# A nanobody against a cupin barrel protein

The surface this nanobody covers is a patch of strands and adjoining loops on the Cupin 2 conserved barrel domain protein from Eubacteriales. Greasy side chains lie there alongside a few polar ones and an acidic glutamate.

Target sequence: MSIDKWTKVNNELIGENADMFIISSENITVSKFEFRETIDLSTHSHKNEQTTIVVEGEMTIKFGTIEKKMSAGDACIIPANVPHCAKISKVPFKSYDIFHPIREDFTNKIGK

Starting nanobody: EVQLVESGGGLVQAGGSLRLSCVASGIGANLDYMAWYRQPPGNERDWVATIYDDGTFYADSVKGRFTVSRDNAKNTLYLQMNSLEPEDTATYYCWDAIKHIWGQGTLVTVSS

The two are predicted to dock like this:
């Protein structure tokens, strides 16, 4: 048996001072993010429900009137279709995003 | 054993209003994370509005015209639809995002 591997992908939202990696299955996509600098991430939306899990550093995520400050061990659900933005405020910052259904826009970036 | 039953659909003239209801019943019914979707004839199901914790969120096409709300004492989710347009014609479904349960839908027809 082999272990599935992370694939590095480009994402214009996160800029040059961060790395994004994905693993995608039939039903979910998981993105791993690593930021080396603080940054304000622009507002966007997608049909996918997103769960964000912070591993290291700090971020604030905002959607509607909801604002959540998050550090290592914290998690947040962002409902499907809801516009959201974020601020990375303490680096090094590491997080996972889990999406359902799969992020086809991300998987389309893998060697096709 | 949660069930969702929509009601309040019907025929209405453009510019009119309707209020849809979605009654949640059964053990574990909870309205903290609910949504309205609609399926126009011959088309895919589109997101309309979400209620999540204290926040409400709307698709751009209905923002300002539709209002989602809930009455926890009656286990009922509402969609107030004002300034209806023929393009709002669809079967409207409520969705429990936690239980992954759909209602059977209620038809809204907006004439000329």
């Amino acid at each position: 048996m082999s272990i599935d591997k992370w694939t590095k992908v480009n994402n214009e939202l996160i800029g040059e001072n961060a790395d994004m990696f994905i693993i995608s299955s039939e039903n979910i996509t998981v993105s791993k993010f690593e930021f080396r600098e603080t940054i304000d991430l622009s507002t966007h939306s997608h049909k996918n429900e997103q769960t964000t899990i912070v591993v290291e550093g700090e971020m604030t995520i905002k959607f509607g009137t909801i604002e959540k400050k998050m550090s290592a061990g914290d998690a947040c659900i962002i409902p499907a279709n809801v516009p959201h933005c974020a601020k990375i405020s303490k680096v090094p910052f590491k997080s996972y995003d889990i999406f359902h259904p799969i992020r086809e826009d991300f998987t389309n970036k893998i060697g096709k | 054993e949660v069930q969702l039953v929509e009601s309040g659909g019907g025929l209405v003239q453009a510019g009119g209003s309707l209020r849809l209801s979605c009654v949640a019943s059964g053990i574990g019914a909870n309205l903290d994370y609910m949504a309205w979707y609609r399926q126009p004839p011959g088309n895919e199901r589109d997101w309309v509005a979400t209620i999540y914790d204290d926040g409400t969120f709307y698709a751009d096409s209905v923002k300002g015209r539709f209002t989602v709300s809930r009455d926890n004492a009656k286990n009922t989710l509402y969609l107030q639809m004002n300034s209806l347009e023929p393009e709002d014609t669809a079967t409207y479904y409520c969705w429990d995002a936690i239980k992954h349960i759909w209602g059977q839908g209620t038809l809204v027809t907006v004439s000329s």

The structures and binding changes described here are what a computational model predicts, and none was observed experimentally. Numbering runs sequentially along each chain, without an antibody scheme.

At the start, the binder's Tyr33, in the CDR1 loop, hydrogen-bonded to target Glu49 and lay against both it and Pro79. In the binder's CDR2, Tyr52 met target Phe63 and Pro79, while Phe57 covered target Phe63, Gly64 and Val82. Framework Trp47 rested on target Asn81. Each step made swaps in the running best, initially this design.

## CDR1 and CDR2, facing Glu49 and Thr65

Step 1 made Y33W + G55D, which, from what the model says, likely enhanced binding. Binder Trp33 gave up tyrosine's hydrogen bond to target Glu49 but still lay against Glu49 and Pro79, and its broader ring reached Ile77. Gly55 had only grazed target Ile66, whereas Asp55 settled against Gly64 and Thr65 and hydrogen-bonded to both the backbone and side chain of Thr65. Wider nonpolar coverage, the new polar anchor or both could explain the gain. Both swaps entered the running best.

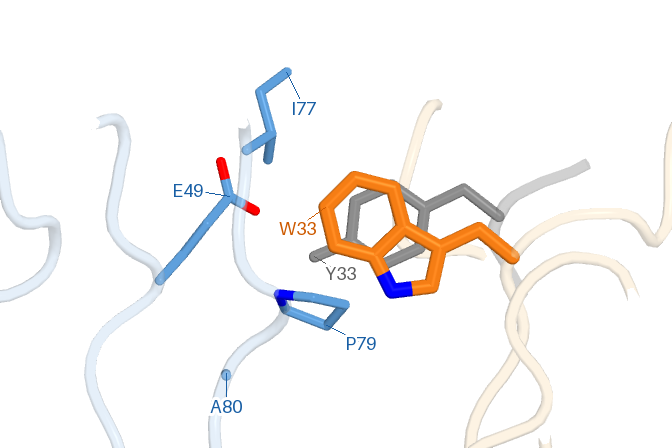
Y33W is shown near target Glu49, Ile77, Pro79 and Ala80, with the old side chain gray, the new one orange and target residues blue. Here and below, any dashes link polar atoms that lie close in one sampled model; the text follows the consensus of the predictions, so the two can differ.

In step 2, Y52I + D55T, compared with the running best, produced far looser predicted binding. Binder Tyr52 had spanned target Phe63, Ile66 and Pro79, and Asp55 had held Thr65. The variant could not be placed reliably, so its contacts are unknown. Isoleucine and threonine branch close to the backbone and may have lacked the reach of the residues they replaced. The pair was dropped.

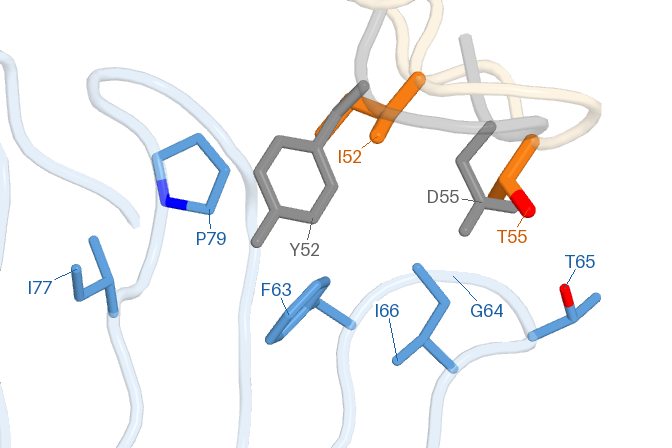
Y52I + D55T is shown with target Phe63, Thr65, Ile66 and Pro79.

The predicted effect of step 3, D55E + F57Y, was a large reduction in binding, and it was not kept. Again no trustworthy complex emerged. Glutamate lengthened the binder side chain that had bonded to target Thr65, while tyrosine added a hydroxyl to the ring that had covered Phe63, Gly64 and Val82. Even conservative swaps may upset a close fit, though either could have been responsible.

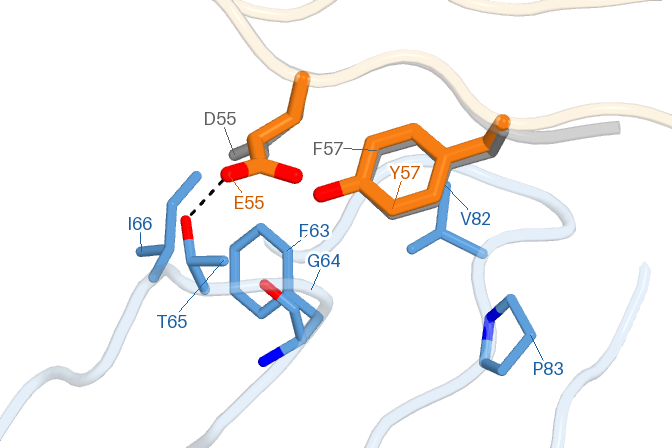
D55E + F57Y is shown with target Phe63, Gly64, Thr65 and Val82.

According to the model, step 4, W33Y + D55Q, likely diminished binding. Binder Tyr33 recovered the hydrogen bond to target Glu49 and still touched Pro79, but lost tryptophan's packing against Glu49 and Ile77. Gln55 bonded to target Thr65 as aspartate had, yet no longer met Gly64. Hydrogen bonds apparently did not compensate for the lost surface contact, and the running best stood.

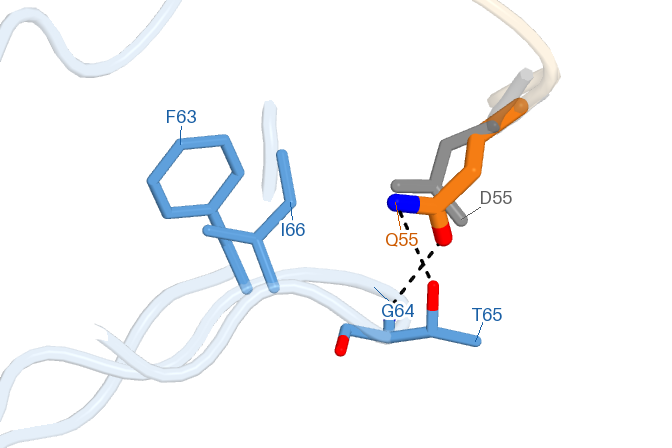
D55Q is shown beside target Phe63, Gly64, Thr65 and Ile66.

Step 5 introduced T50I + F57Y, giving much looser modelled binding than the running best. Binder Thr50, in CDR2, had just brushed target Ala80, while Phe57 had lain over Phe63, Gly64 and Val82. The variant had no dependable placement and was discarded. Its sharing F57Y with step 3 casts suspicion on a hydroxyl at this greasy spot, although that swap was never made alone.

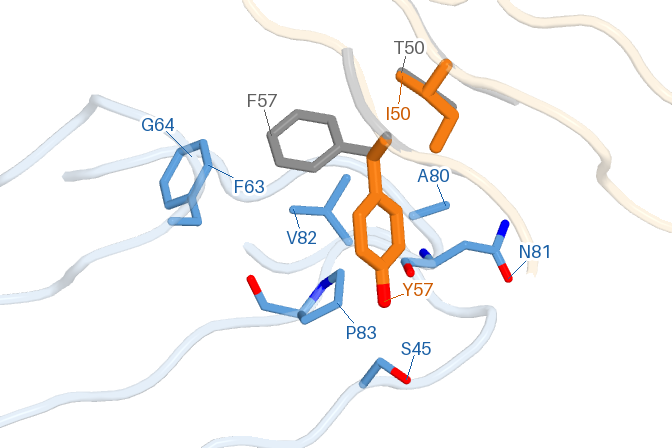
T50I + F57Y is laid onto the earlier design's pose, near target Phe63, Ala80, Asn81 and Val82.

## CDR3 and the target's Glu49

In step 6, the computed effect of A97G + H100K on binding was an improvement. Neither of these binder CDR3 positions had been in lasting contact with the target. Gly97 still was not, but the long, positively charged Lys100 formed a salt bridge with target Glu49, which histidine, shorter and mostly neutral, had not done. That charge pair is the natural explanation, though glycine may have helped by changing the loop's flexibility. Both swaps were carried forward.

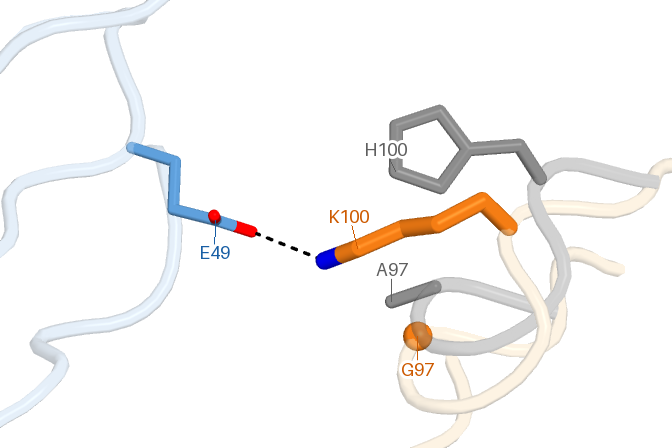
A97G + H100K is shown with target Glu49.

## Around the target's Phe63-to-Ile66 turn

Step 7, Y52N + D55F, likely weakened binding greatly, by the model's account. Binder position 52 traded the ring that covered target Phe63, Ile66 and Pro79 for a small amide, and position 55 received a side chain unable to hydrogen-bond to Thr65. Putting polar chemistry against grease and grease against a polar partner plausibly spoiled the fit, but no credible bound structure was available to check. Neither swap stayed.

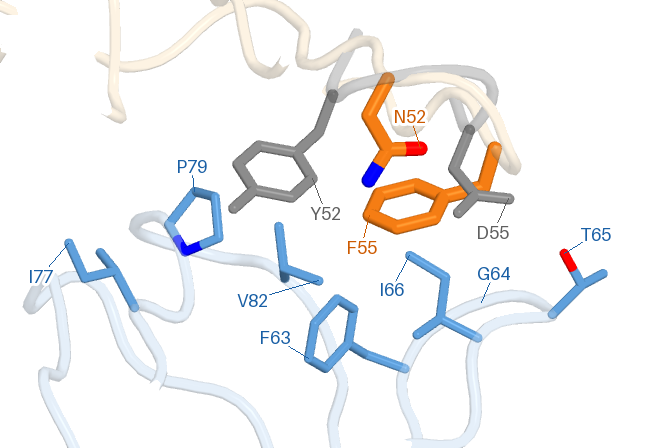
Y52N + D55F is shown with target Phe63, Thr65, Ile66 and Pro79.

In step 8, Y52W + D55E produced far looser predicted binding than the running best and was set aside. Binder Trp52 touched the same target residues as tyrosine: Phe63, Ile66 and Pro79. Glu55 kept aspartate's packing and its hydrogen bonds to Thr65, and also reached Ile66. These contacts do not explain the loss. The larger side chains may have been strained, since touching the same partners does not guarantee an equally good fit.

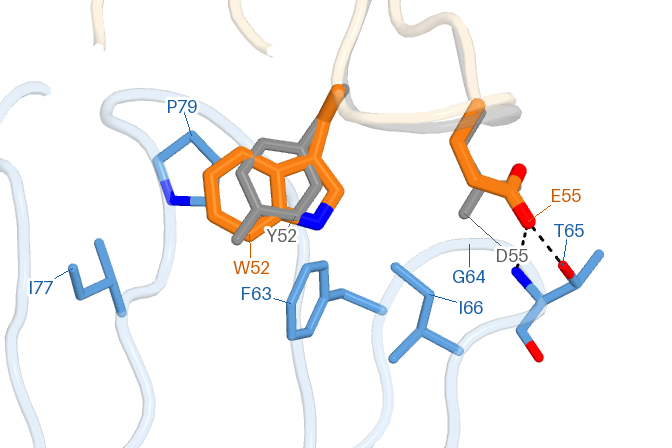
Y52W + D55E is shown with target Phe63, Thr65, Ile66 and Pro79.

The modelled effect of step 9, D55Q + K100H, was a steep fall in binding. Binder Gln55 retained the hydrogen bonds to target Thr65 but touched Ile66 in place of Gly64. His100 lost lysine's salt bridge to target Glu49 and found no stable partner. This fits the idea that the salt bridge mattered, although glutamine may share the blame. The running best was unchanged.

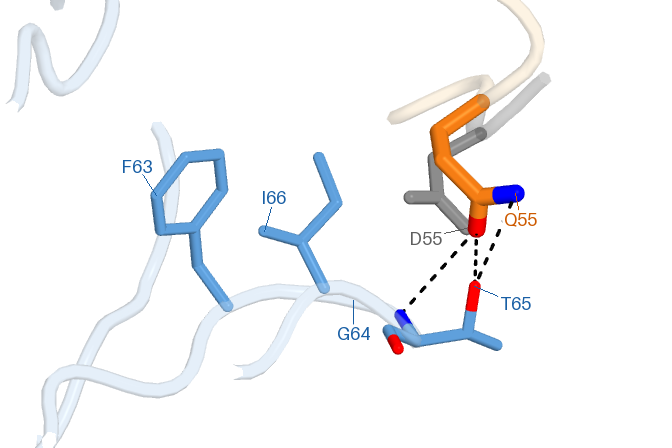
D55Q is shown near target Phe63, Gly64, Thr65 and Ile66.

## The nonpolar patch around Phe63, Pro79 and Val82

From what the model says, step 10, W33Y + F57V, likely diminished binding sharply. Binder Tyr33 lost target Ile77, kept Glu49 and Pro79, and hydrogen-bonded to Glu49 and the Ala80 backbone. Val57 reached only target Val82, letting go of Phe63 and Gly64. Elsewhere, binder Tyr37 gained a hydrogen bond to target Asn81 and binder Thr50 met Val82, while Asp55 slipped off Gly64. The new contacts seemingly could not repay the lost aromatic coverage, and the variant was dropped.

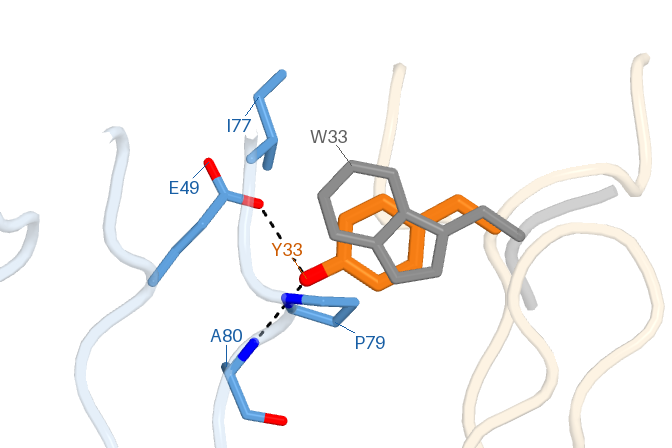
W33Y is shown near target Glu49, Ile77, Pro79 and Ala80.

Step 11, Y52K + F57L, gave far looser computed binding than the running best and went no further. It removed both binder rings that had rested on target Phe63, and the model found no convincing placement. Lysine would bring a charge to nonpolar surface, while leucine, though greasy, lacks phenylalanine's broad, flat face.

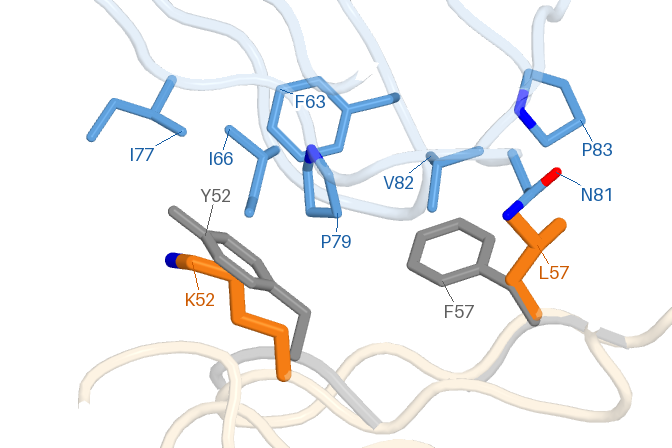
Y52K + F57L is laid onto the earlier design's pose, by target Phe63, Ile66, Pro79 and Val82.

In step 12, the predicted effect of D55G + F57L was a large reduction in binding. Glycine removed the binder side chain that had gripped target Thr65, and leucine replaced the ring over Phe63, Gly64 and Val82. The complex was too uncertain to read. The starting design had been placed with Gly55, so losing aspartate alone seems an incomplete explanation. Both swaps were discarded.

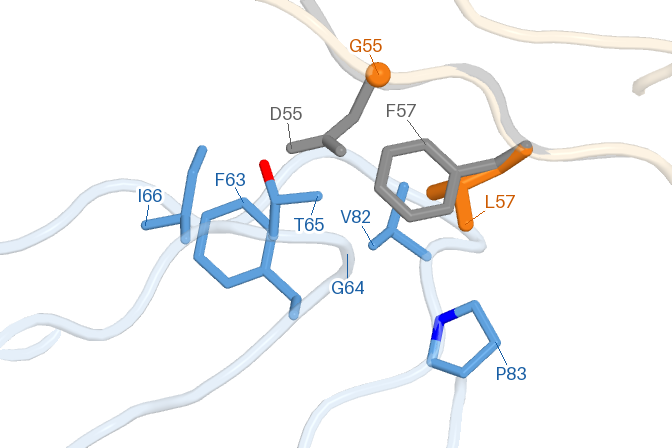
D55G + F57L is laid onto the earlier design's pose, by target Phe63, Gly64, Thr65 and Val82.

The model suggested that step 13, W33L + F57L, greatly weakened binding, and it was not adopted. Leucines replaced the binder rings that had covered target Glu49, Ile77 and Pro79 on one side and Phe63, Gly64 and Val82 on the other. No reliable arrangement resulted. Both positions stayed hydrophobic, which suggests that size and shape also counted.

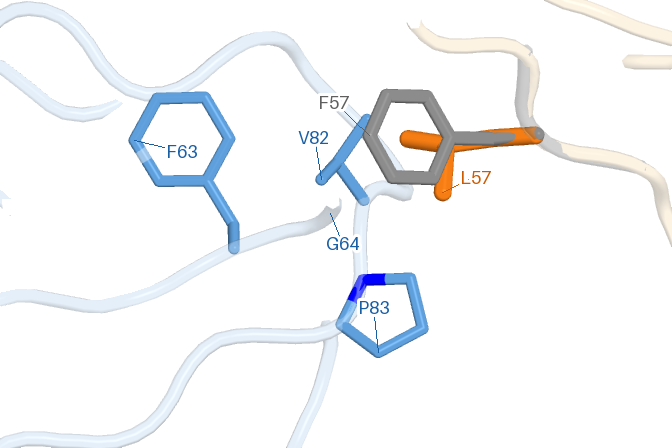
F57L is laid onto the earlier design's pose, beside target Phe63, Gly64, Val82 and Pro83.

In step 14, F57W + K100R produced predicted binding about equivalent to that of the running best. Binder Trp57 kept phenylalanine's three partners and extended to target Pro83, while Arg100 preserved the salt bridge to Glu49. A large nonpolar ring and a long positive side chain apparently did the same jobs as before, although opposing effects could have cancelled. The running best kept Phe57 and Lys100.

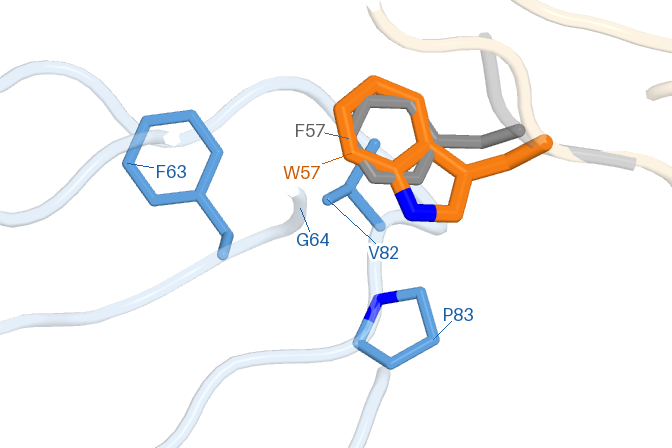
F57W is shown with target Phe63, Gly64, Val82 and Pro83.

The computed effect of step 15, Y52L + K100R, was a large drop in binding. The binder sat differently on the target. Leu52 touched only target Phe63, losing Ile66 and Pro79, and Arg100 hydrogen-bonded to the Ile77 backbone instead of pairing with Glu49. Because arginine had been tolerated in step 14, losing the ring at position 52 is the likelier cause. The pair was not kept.

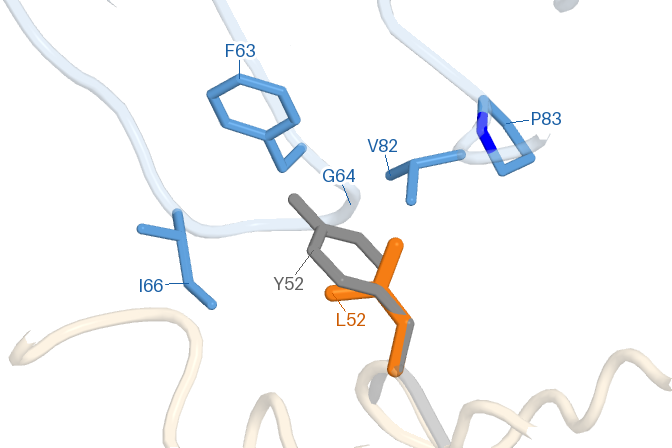
Y52L is shown with the old binder laid onto the new pose, near target Phe63, Gly64, Ile66 and Val82.

## CDR1 and CDR2 beyond the contact surface

From what the model says, step 16, A29S + D53Y, likely enhanced binding. Neither binder position, 29 in CDR1 or 53 in CDR2, made lasting contact with the target before or after, so the contacts leave the gain unexplained. Altered loop shape or the removal of a negative charge might have contributed. Both swaps joined the running best.

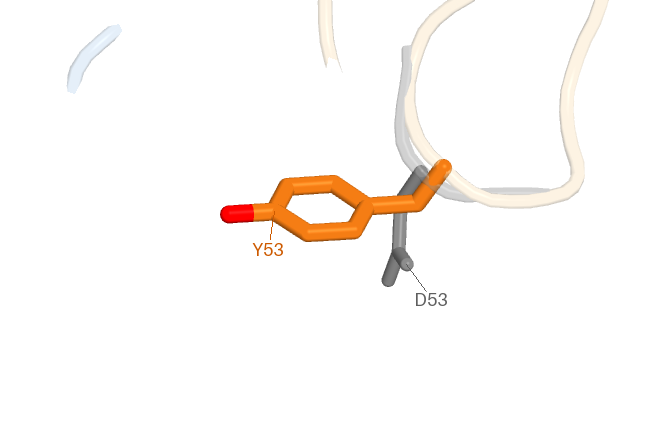
D53Y is shown with no target residue close enough to be drawn.

## What this target wants from a binder

The best design overall came from step 16 and carried A29S + Y33W + D53Y + G55D + A97G + H100K. Its interface was confidently modelled, and its predicted binding was far better than the start's.

Final nanobody: EVQLVESGGGLVQAGGSLRLSCVASGIGSNLDWMAWYRQPPGNERDWVATIYYDDTFYADSVKGRFTVSRDNAKNTLYLQMNSLEPEDTATYYCWDGIKKIWGQGTLVTVSS

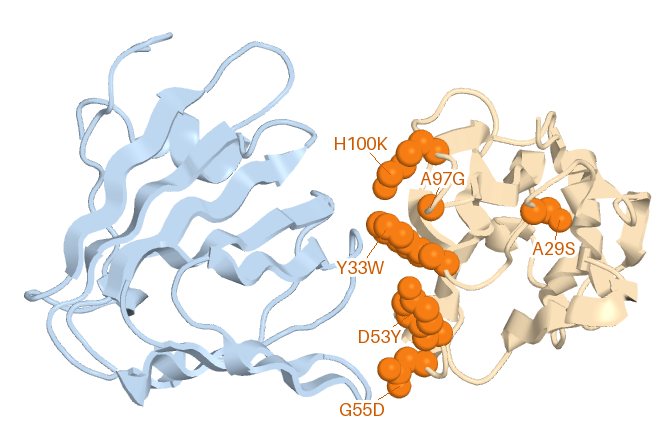
The whole final complex is shown with the target pale blue, the binder pale orange and the side chains that differ from the start as orange spheres.

The predictions favor aromatic rings over the target's nonpolar patch: binder Trp33 against Glu49, Ile77 and Pro79, Tyr52 across Phe63, Ile66 and Pro79, and Phe57, or perhaps tryptophan, over Phe63, Gly64 and Val82. Binder Trp47 also rested on target Asn81 in the final design, but was never varied.

They also favor two polar anchors. One is the short Asp55 on the binder, bonded to target Thr65 and tucked against Gly64. The other is a long, positive side chain at binder position 100, lysine or possibly arginine, paired with target Glu49.

Because the swaps came in pairs, each preference is an inference. With that caution, the predictions argue against shrinking the three rings, replacing Tyr52 even with tryptophan, adding a hydroxyl at position 57, exchanging Asp55 even for glutamate or glutamine, or giving up the positive charge at position 100.